Scientist: The target is a putative sterol carrier protein from Desulfitobacterium: MNSPKALMDDFIKKTEEKAELTSSINGVYQYDFSASDHGVWSVTFENGKAVYKEGEVQDPVVTIKAKFDTFVDFYQGKLNAMSAVMTGKIKIKGNMSAAMKMQQFL

The starting nanobody, numbered sequentially, is: QVQLVESGGGLVQAGGSLRLSCAASGFTVSSYNMAWFRRAPGKEREFVAAILKKGGKKYYTDSVKGRFTISRDHAKNTVSLQMNSLRPEDTAVYYCARINLDLYMGEDDKNYYWGQGTRVTVSA

Co-folded model of the target and the binder:
Amino acid sequence: MNSPKALMDDFIKKTEEKAELTSSINGVYQYDFSASDHGVWSVTFENGKAVYKEGEVQDPVVTIKAKFDTFVDFYQGKLNAMSAVMTGKIKIKGNMSAAMKMQQFL
Amino acid sequence: QVQLVESGGGLVQAGGSLRLSCAASGFTVSSYNMAWFRRAPGKEREFVAAILKKGGKKYYTDSVKGRFTISRDHAKNTVSLQMNSLRPEDTAVYYCARINLDLYMGEDDKNYYWGQGTRVTVSA
């Protein structure tokens, strides 16, 4: 994966594969890759479906901030989530439990 | 003024156990996210274990799962790390930390308060 769009396409596919998990989630999850010039993205979970868009959102359930390549390492299982958070490589603002639940898709 | 003082380090043979303690002053440990980190000689500081303020959920780095247990004691205002089945690779200076996980964009340098550390040496 070499772009946020490609990562988001893959993630939406994972949410479709895990329909029960997807249905248990509601709200907007913001992914801020701006520190590496990869934009700000969001995933909206509603009515058992997930869709993504580029652009900042107001009042997301949680914002996950990281350099894009760092987030790709985490997404591919190369980086322990809590270790990344505790060392500041991935920063989380808002509902921490909601953020950690996203790992269940990976 | 936030202060964290670690104790309980020492020399132990492989397979042995140690219990580290972190005494906190200036705040209540149960109101904050608390963690243990370690630094082996010549290496960067690495995450070991955390206990979150809400619900007391515990997290561990992969290499210590099943061997180490983080806990806190409200009455003593301490955080502890029980380390069992110790291995030579667990040799490090261990640091207690208070961690702010509610990040605001651009404010990441002030998220940690550190103790002075306690040395653990595990001999073969």

All complexes here are modelled, and all binding outcomes are predicted rather than measured.

What does p.Asn33Met + p.Leu103Tyr do to the binder?

Colleague: Asn33 in CDR1 has no stable contact, and Leu103 in CDR3 grazes target Ile92. The mutant brings a predicted gain and becomes the reference. Met33 rests against target Met82, plausibly extending the hydrophobic interface, while Tyr103 brushes target Ile92 and Lys93. Binder Leu52 now meets target Ser97, and binder Met105 meets target Met86 and forms a backbone hydrogen bond with Ile92. Binder Tyr112 loses its bond to target Met86's backbone.

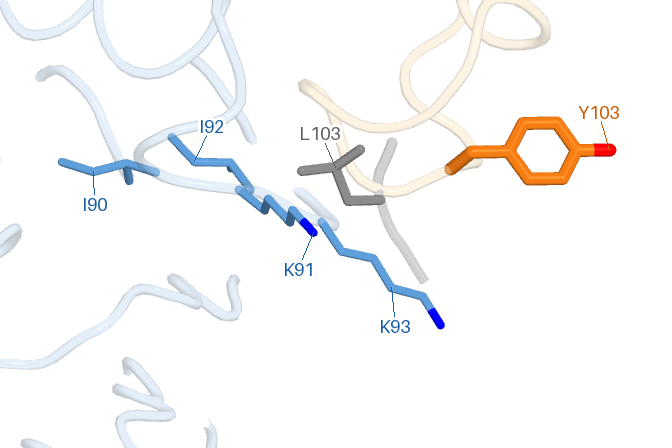
p.Leu103Tyr, old side chain gray and new orange, with target Ile90 to Lys93 in blue. In every panel, a dashed line is a polar contact in that particular model; the description keeps to bonds found in a majority of the models.

Scientist: And p.Ala35Leu + p.Tyr59Phe + p.Leu101Phe + p.Tyr112Ile?

Colleague: Ala35 and Tyr112 graze target Met86, Tyr59 covers target Met82 and Met100, and Leu101 meets target Met96. The predicted loss is large, with no reliable pose. Hydrophobicity alone apparently isn't enough; shape may matter too.

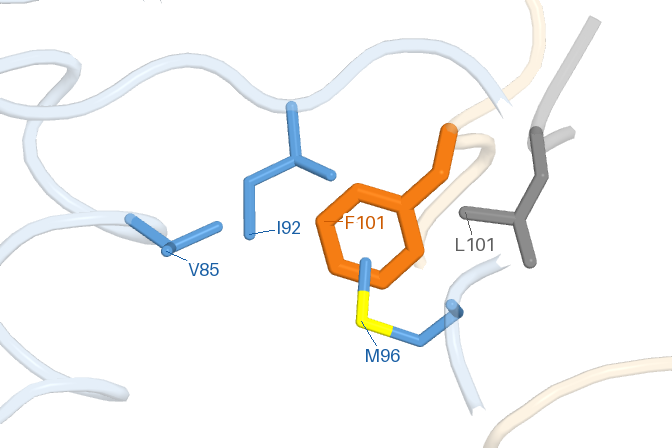
p.Leu101Phe with target Val85, Ile92 and Met96.

Scientist: What about p.Tyr59Met + p.Ile99Val + p.Leu101Trp + p.Gly106Leu?

Colleague: Tyr59 and Leu101 hold those same methionines, Ile99 meets target Met86, and Gly106 skims target Val85, Gly88 and Lys91. A large predicted loss follows. The binder's placement is uncertain, perhaps because tryptophan and leucine crowd CDR3.

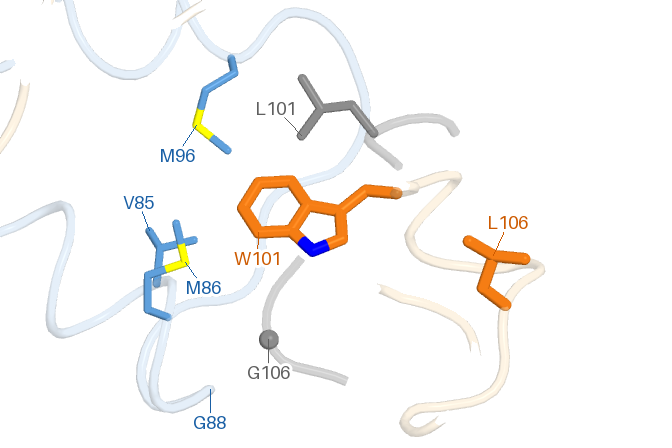
p.Leu101Trp + p.Gly106Leu with target Val85, Met86, Gly88 and Met96.

Scientist: How does p.Tyr59Thr + p.Tyr103Phe + p.Glu107Leu + p.Tyr112Val fare?

Colleague: Glu107 lies against target Lys91, and of the tyrosines only Tyr59 packs firmly. This is a large predicted loss, without a dependable complex. Removing that ring, or the acid beside a lysine, could contribute.

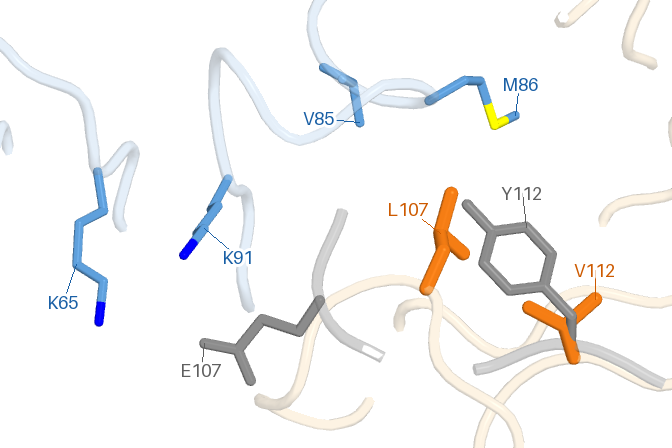
p.Glu107Leu + p.Tyr112Val with target Lys65, Val85, Met86 and Lys91.

Scientist: And p.Lys57Arg + p.Tyr104Asp?

Colleague: Lys57 has no steady partner, whereas Tyr104 spans target Thr63, Lys65 and Lys91 to Lys93. The result is a predicted loss and an unsettled pose. This version of the loop may rely on the ring's broad packing, though neither mutation is isolated.

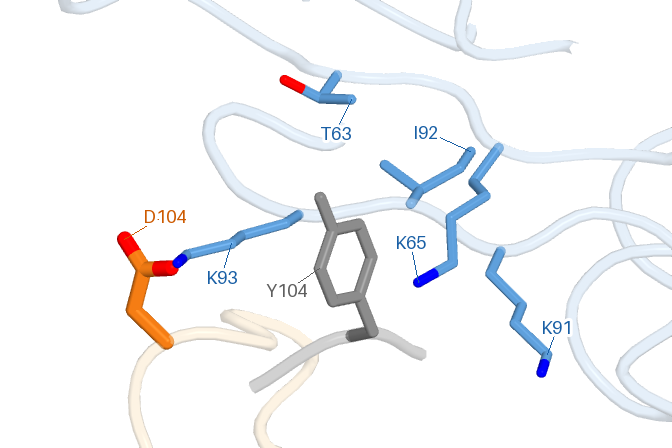
p.Tyr104Asp with target Thr63, Lys65 and Lys91 to Lys93.

Scientist: What happens with p.Tyr103Gly + p.Gly106Phe?

Colleague: Both residues touch the target only lightly, Tyr103 at Ile92 and Lys93. A loss is predicted, with no trustworthy placement. Glycine permits unusual backbone turns, so moving it might reshape the loop.

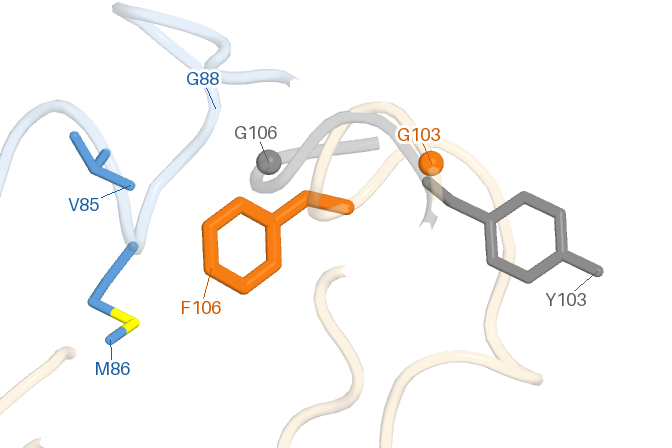
p.Tyr103Gly + p.Gly106Phe with target Val85, Met86 and Gly88.

Scientist: And p.Leu52Asp + p.Leu101Ser + p.Tyr104Asp + p.Gly106Leu?

Colleague: Both leucines meet target Met96, Leu52 also reaching Ser97, while Tyr104 and Gly106 lie by target Lys91. The mutant shows a large predicted loss and no clear pose. Polar replacements probably suit the greasy methionine poorly.

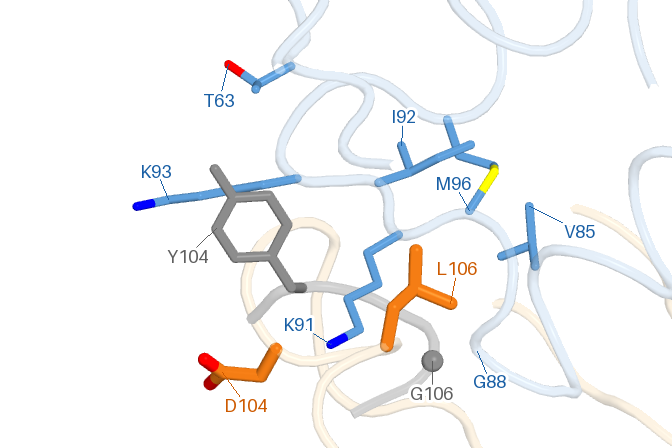
p.Tyr104Asp + p.Gly106Leu with target residues including Val85, Lys91 and Lys93.

Scientist: What about p.Lys57His + p.Tyr103Asp + p.Asn111Asp?

Colleague: Tyr103 brushes target Ile92 and Lys93; the others lack stable contacts. A predicted gain makes this the reference. Asp103 forms a salt bridge with target Lys93, while His57 and Asp111 find no steady partner. Charge pairing is a plausible explanation, but the three mutations arrive together.

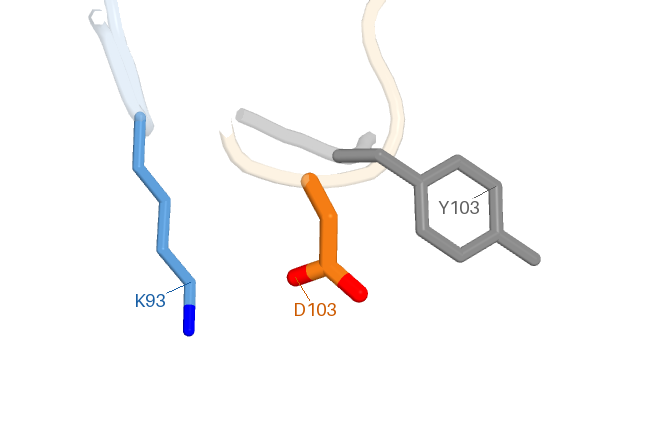
p.Tyr103Asp with target Lys93.

Scientist: How about p.Ala35Met + p.Ala50Arg + p.Leu52Phe + p.Tyr112Phe?

Colleague: Both alanines and Tyr112 graze target Met86, Ala50 also Met82, and Leu52 covers target Met96 and Ser97. There is a large predicted loss, and no convincing complex. The alanine sites may lack room, especially for a charged arginine among methionines.

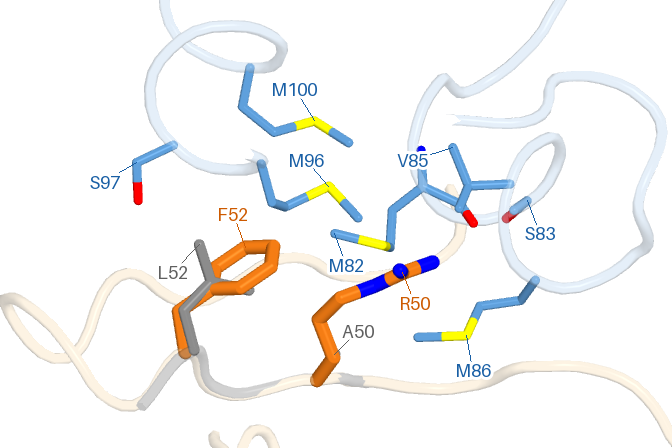
p.Ala50Arg + p.Leu52Phe with target residues including Met82, Met86 and Met96.

Scientist: And p.Ile99Val + p.Leu101Ile + p.Tyr104Phe?

Colleague: These positions contact target Met86, Met96 and the patch around Lys91, respectively. Predicted binding is about unchanged, so the reference stays. Val99 only grazes target Met86, Ile101 disengages, and Phe104 keeps target Lys91 and Ile92. Binder Met105 and Glu107 also lose contacts, so the thinner interface doesn't explain the tie.

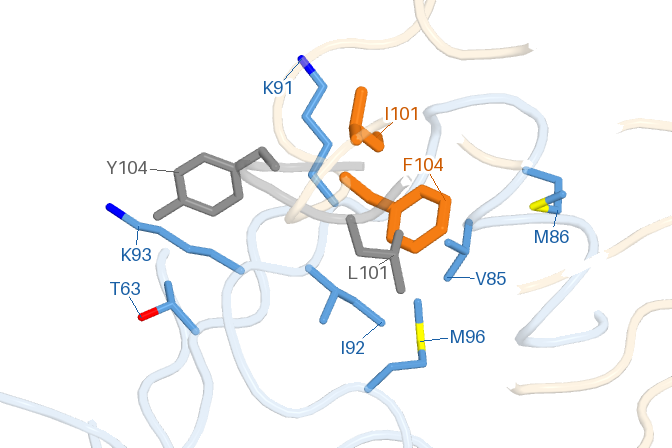
p.Leu101Ile + p.Tyr104Phe with target residues including Lys91, Ile92 and Met96.

Scientist: What does p.Lys58Thr + p.Ile99Val + p.Gly106Asn give?

Colleague: Lys58 has no steady contact, Ile99 meets target Met86, and Gly106 skims target Val85 and Gly88. The prediction is roughly level, and the reference holds. Val99 keeps the packing and Asn106 brushes target Gly88 and Lys91, though binder Tyr104 and Met105 release target Ile92. Valine seems sufficient at 99.

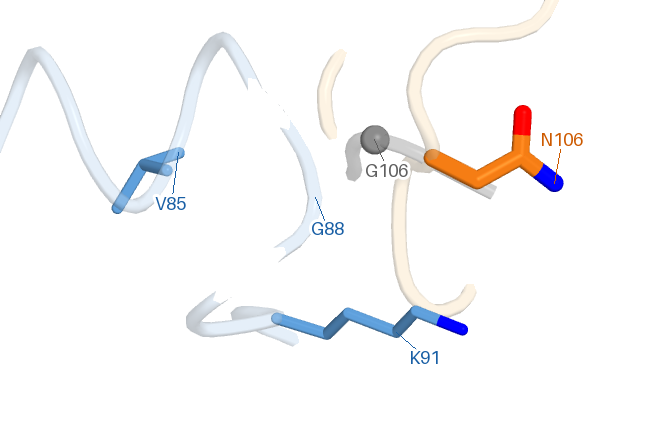
p.Gly106Asn with target Val85, Gly88 and Lys91.

Scientist: And p.Tyr59Ser + p.Ile99Gln + p.Tyr104Leu + p.Met105Leu?

Colleague: Tyr59, Ile99 and Met105 together cover target Met82, Val85, Met86 and Met100, while Tyr104 lies along target Lys91 to Lys93. The predicted loss is large and the pose unresolved. Serine and glutamine probably give the methionines too little hydrophobic cover.

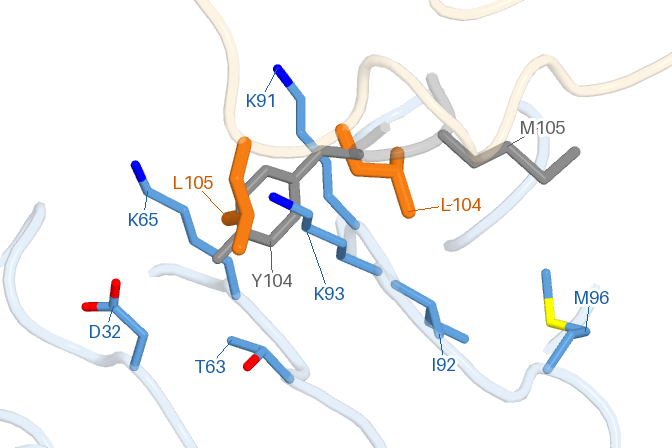
p.Tyr104Leu + p.Met105Leu with target residues including Lys91, Ile92 and Lys93.

Scientist: What about p.Asp103Leu + p.Tyr104Trp + p.Gly106Leu + p.Tyr112Phe?

Colleague: Asp103 pairs with target Lys93, Tyr104 packs alongside, and Gly106 and Tyr112 graze target Val85 and Met86, respectively. A large loss is predicted, without a reliable complex. Sacrificing the salt bridge while enlarging the loop's side chains may be responsible.

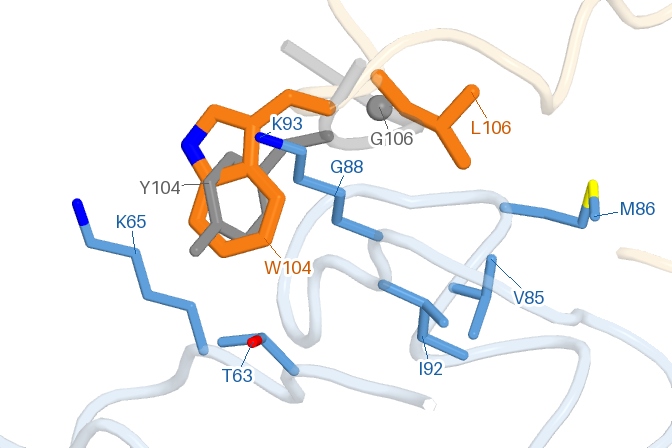
p.Tyr104Trp + p.Gly106Leu with target residues including Val85, Ile92 and Lys93.

Scientist: And p.Ile99Val + p.Asp102Gly + p.Tyr104Asp + p.Met105Ser?

Colleague: Ile99 meets target Met86, Asp102 has no steady partner, and Tyr104 spans the target's lysine-rich patch. Met105 covers target Val85 and Met86 and bonds to Ile92's backbone. This gives a large predicted gain and a new reference.

Val99 keeps target Met86, and Gly102 brushes target Ile92, Gly94 and Met96. Asp104 and Ser105 make no stable contact, and binder Glu107 leaves target Lys91. Binder Asp103 now bonds backbone to backbone with target Gly94 and also to Asn95's backbone, while binder Tyr112 regains its bond to target Met86. Glycine may let the loop resettle, which could explain why p.Tyr104Asp is tolerated here after appearing in earlier losses. No single mutation can take the credit.

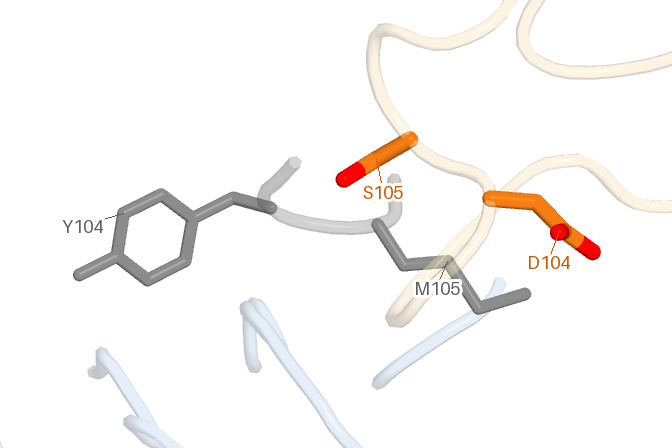
p.Tyr104Asp + p.Met105Ser, with no target residue near enough to draw.

Scientist: How does p.Leu101Phe + p.Gly102Asn + p.Asp103Leu + p.Lys110Glu fare?

Colleague: Leu101 grazes target Val85, Met86 and Met96, Gly102 and Asp103 lie along target Gly94, and Lys110 has no stable contact. It is a large predicted loss. Phe101 meets target Val85, but the other new residues engage nothing steadily. Losing the loop's hydrogen bonds to the target backbone is a likely cause.

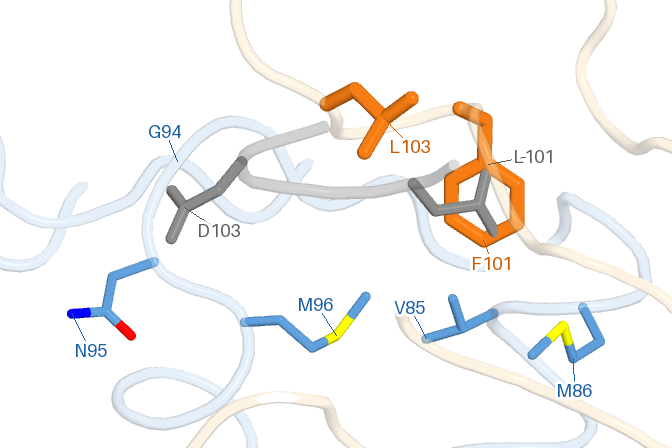
p.Leu101Phe + p.Asp103Leu with target Val85, Met86 and Gly94 to Met96.

Scientist: And p.Met33Phe + p.Leu52Thr + p.His57Gln + p.Tyr59Glu?

Colleague: Met33 now sits on target Met86, Leu52 and, lightly, His57 touch target Ser97, and Tyr59 covers target Met82 and Met100. A large predicted loss results, with uncertain placement. Glutamate may be ill suited to those methionines.

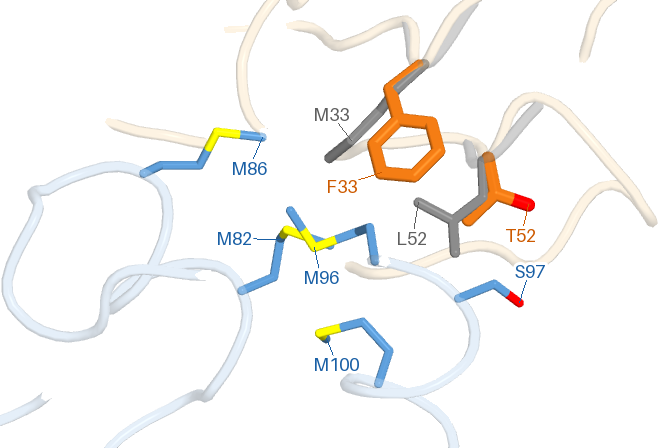
p.Met33Phe + p.Leu52Thr with target residues including Met82, Met86 and Ser97.

Scientist: What about p.Tyr59Ala + p.Val99Asp + p.Leu101Gln + p.Asp103Lys?

Colleague: The first three touch target methionines, and Asp103 bonds to target Gly94 and Asn95. The predicted loss is large, and no dependable pose emerges. Stripping hydrophobic cover and putting a charge beside target Met86 probably both hurt.

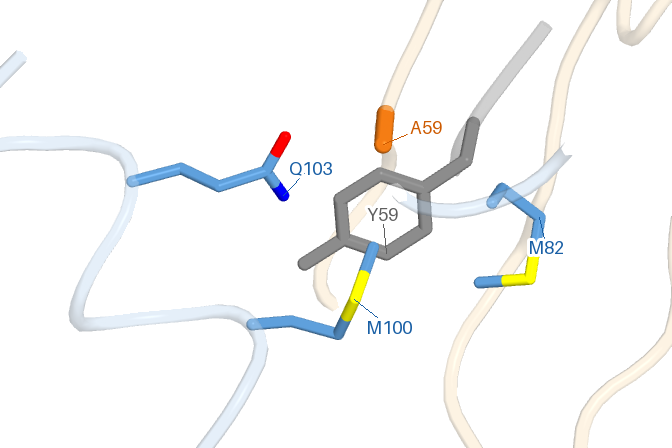
p.Tyr59Ala with target Met82, Met100 and Gln103.

Scientist: Which design is best overall?

Colleague: The current reference, a large predicted gain over the start. It carries p.Asn33Met + p.Lys57His + p.Ile99Val + p.Asp102Gly + p.Leu103Asp + p.Tyr104Asp + p.Met105Ser + p.Asn111Asp.

Its sequence is: QVQLVESGGGLVQAGGSLRLSCAASGFTVSSYMMAWFRRAPGKEREFVAAILKKGGHKYYTDSVKGRFTISRDHAKNTVSLQMNSLRPEDTAVYYCARVNLGDDSGEDDKDYYWGQGTRVTVSA

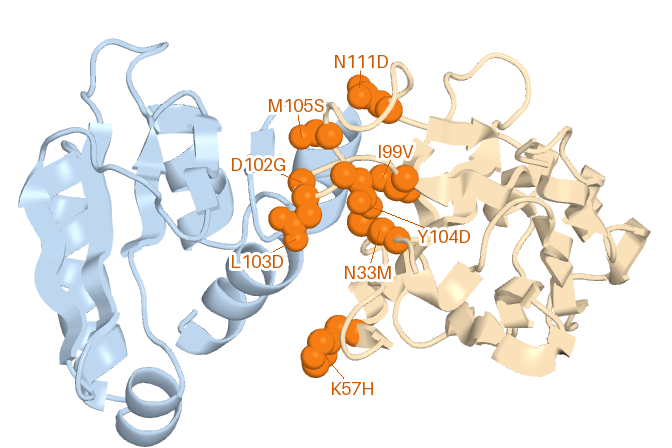
The final complex, target pale blue and binder pale orange, with changed side chains as orange spheres.

Scientist: What does this target want from a binder?

Colleague: The predictions favor fitted hydrophobic cover for its helical methionines. Binder Met33, Val99, Tyr112 and framework Phe37 and Phe47 surround target Met86, while binder Tyr59 covers target Met82 and Met100, and binder Leu52 meets target Ser97. They also favor hydrogen bonds to the target's loops: binder Tyr60's backbone and Asp62 with target Asn80, and binder Asp103, beside a flexible Gly102, with target Gly94 and Asn95.

They argue against polar replacements facing the methionines, bulk at binder positions 35, 50 and 106, aromatics at 101, and replacing Tyr59. Those mutations always come with others, so each warning remains an inference.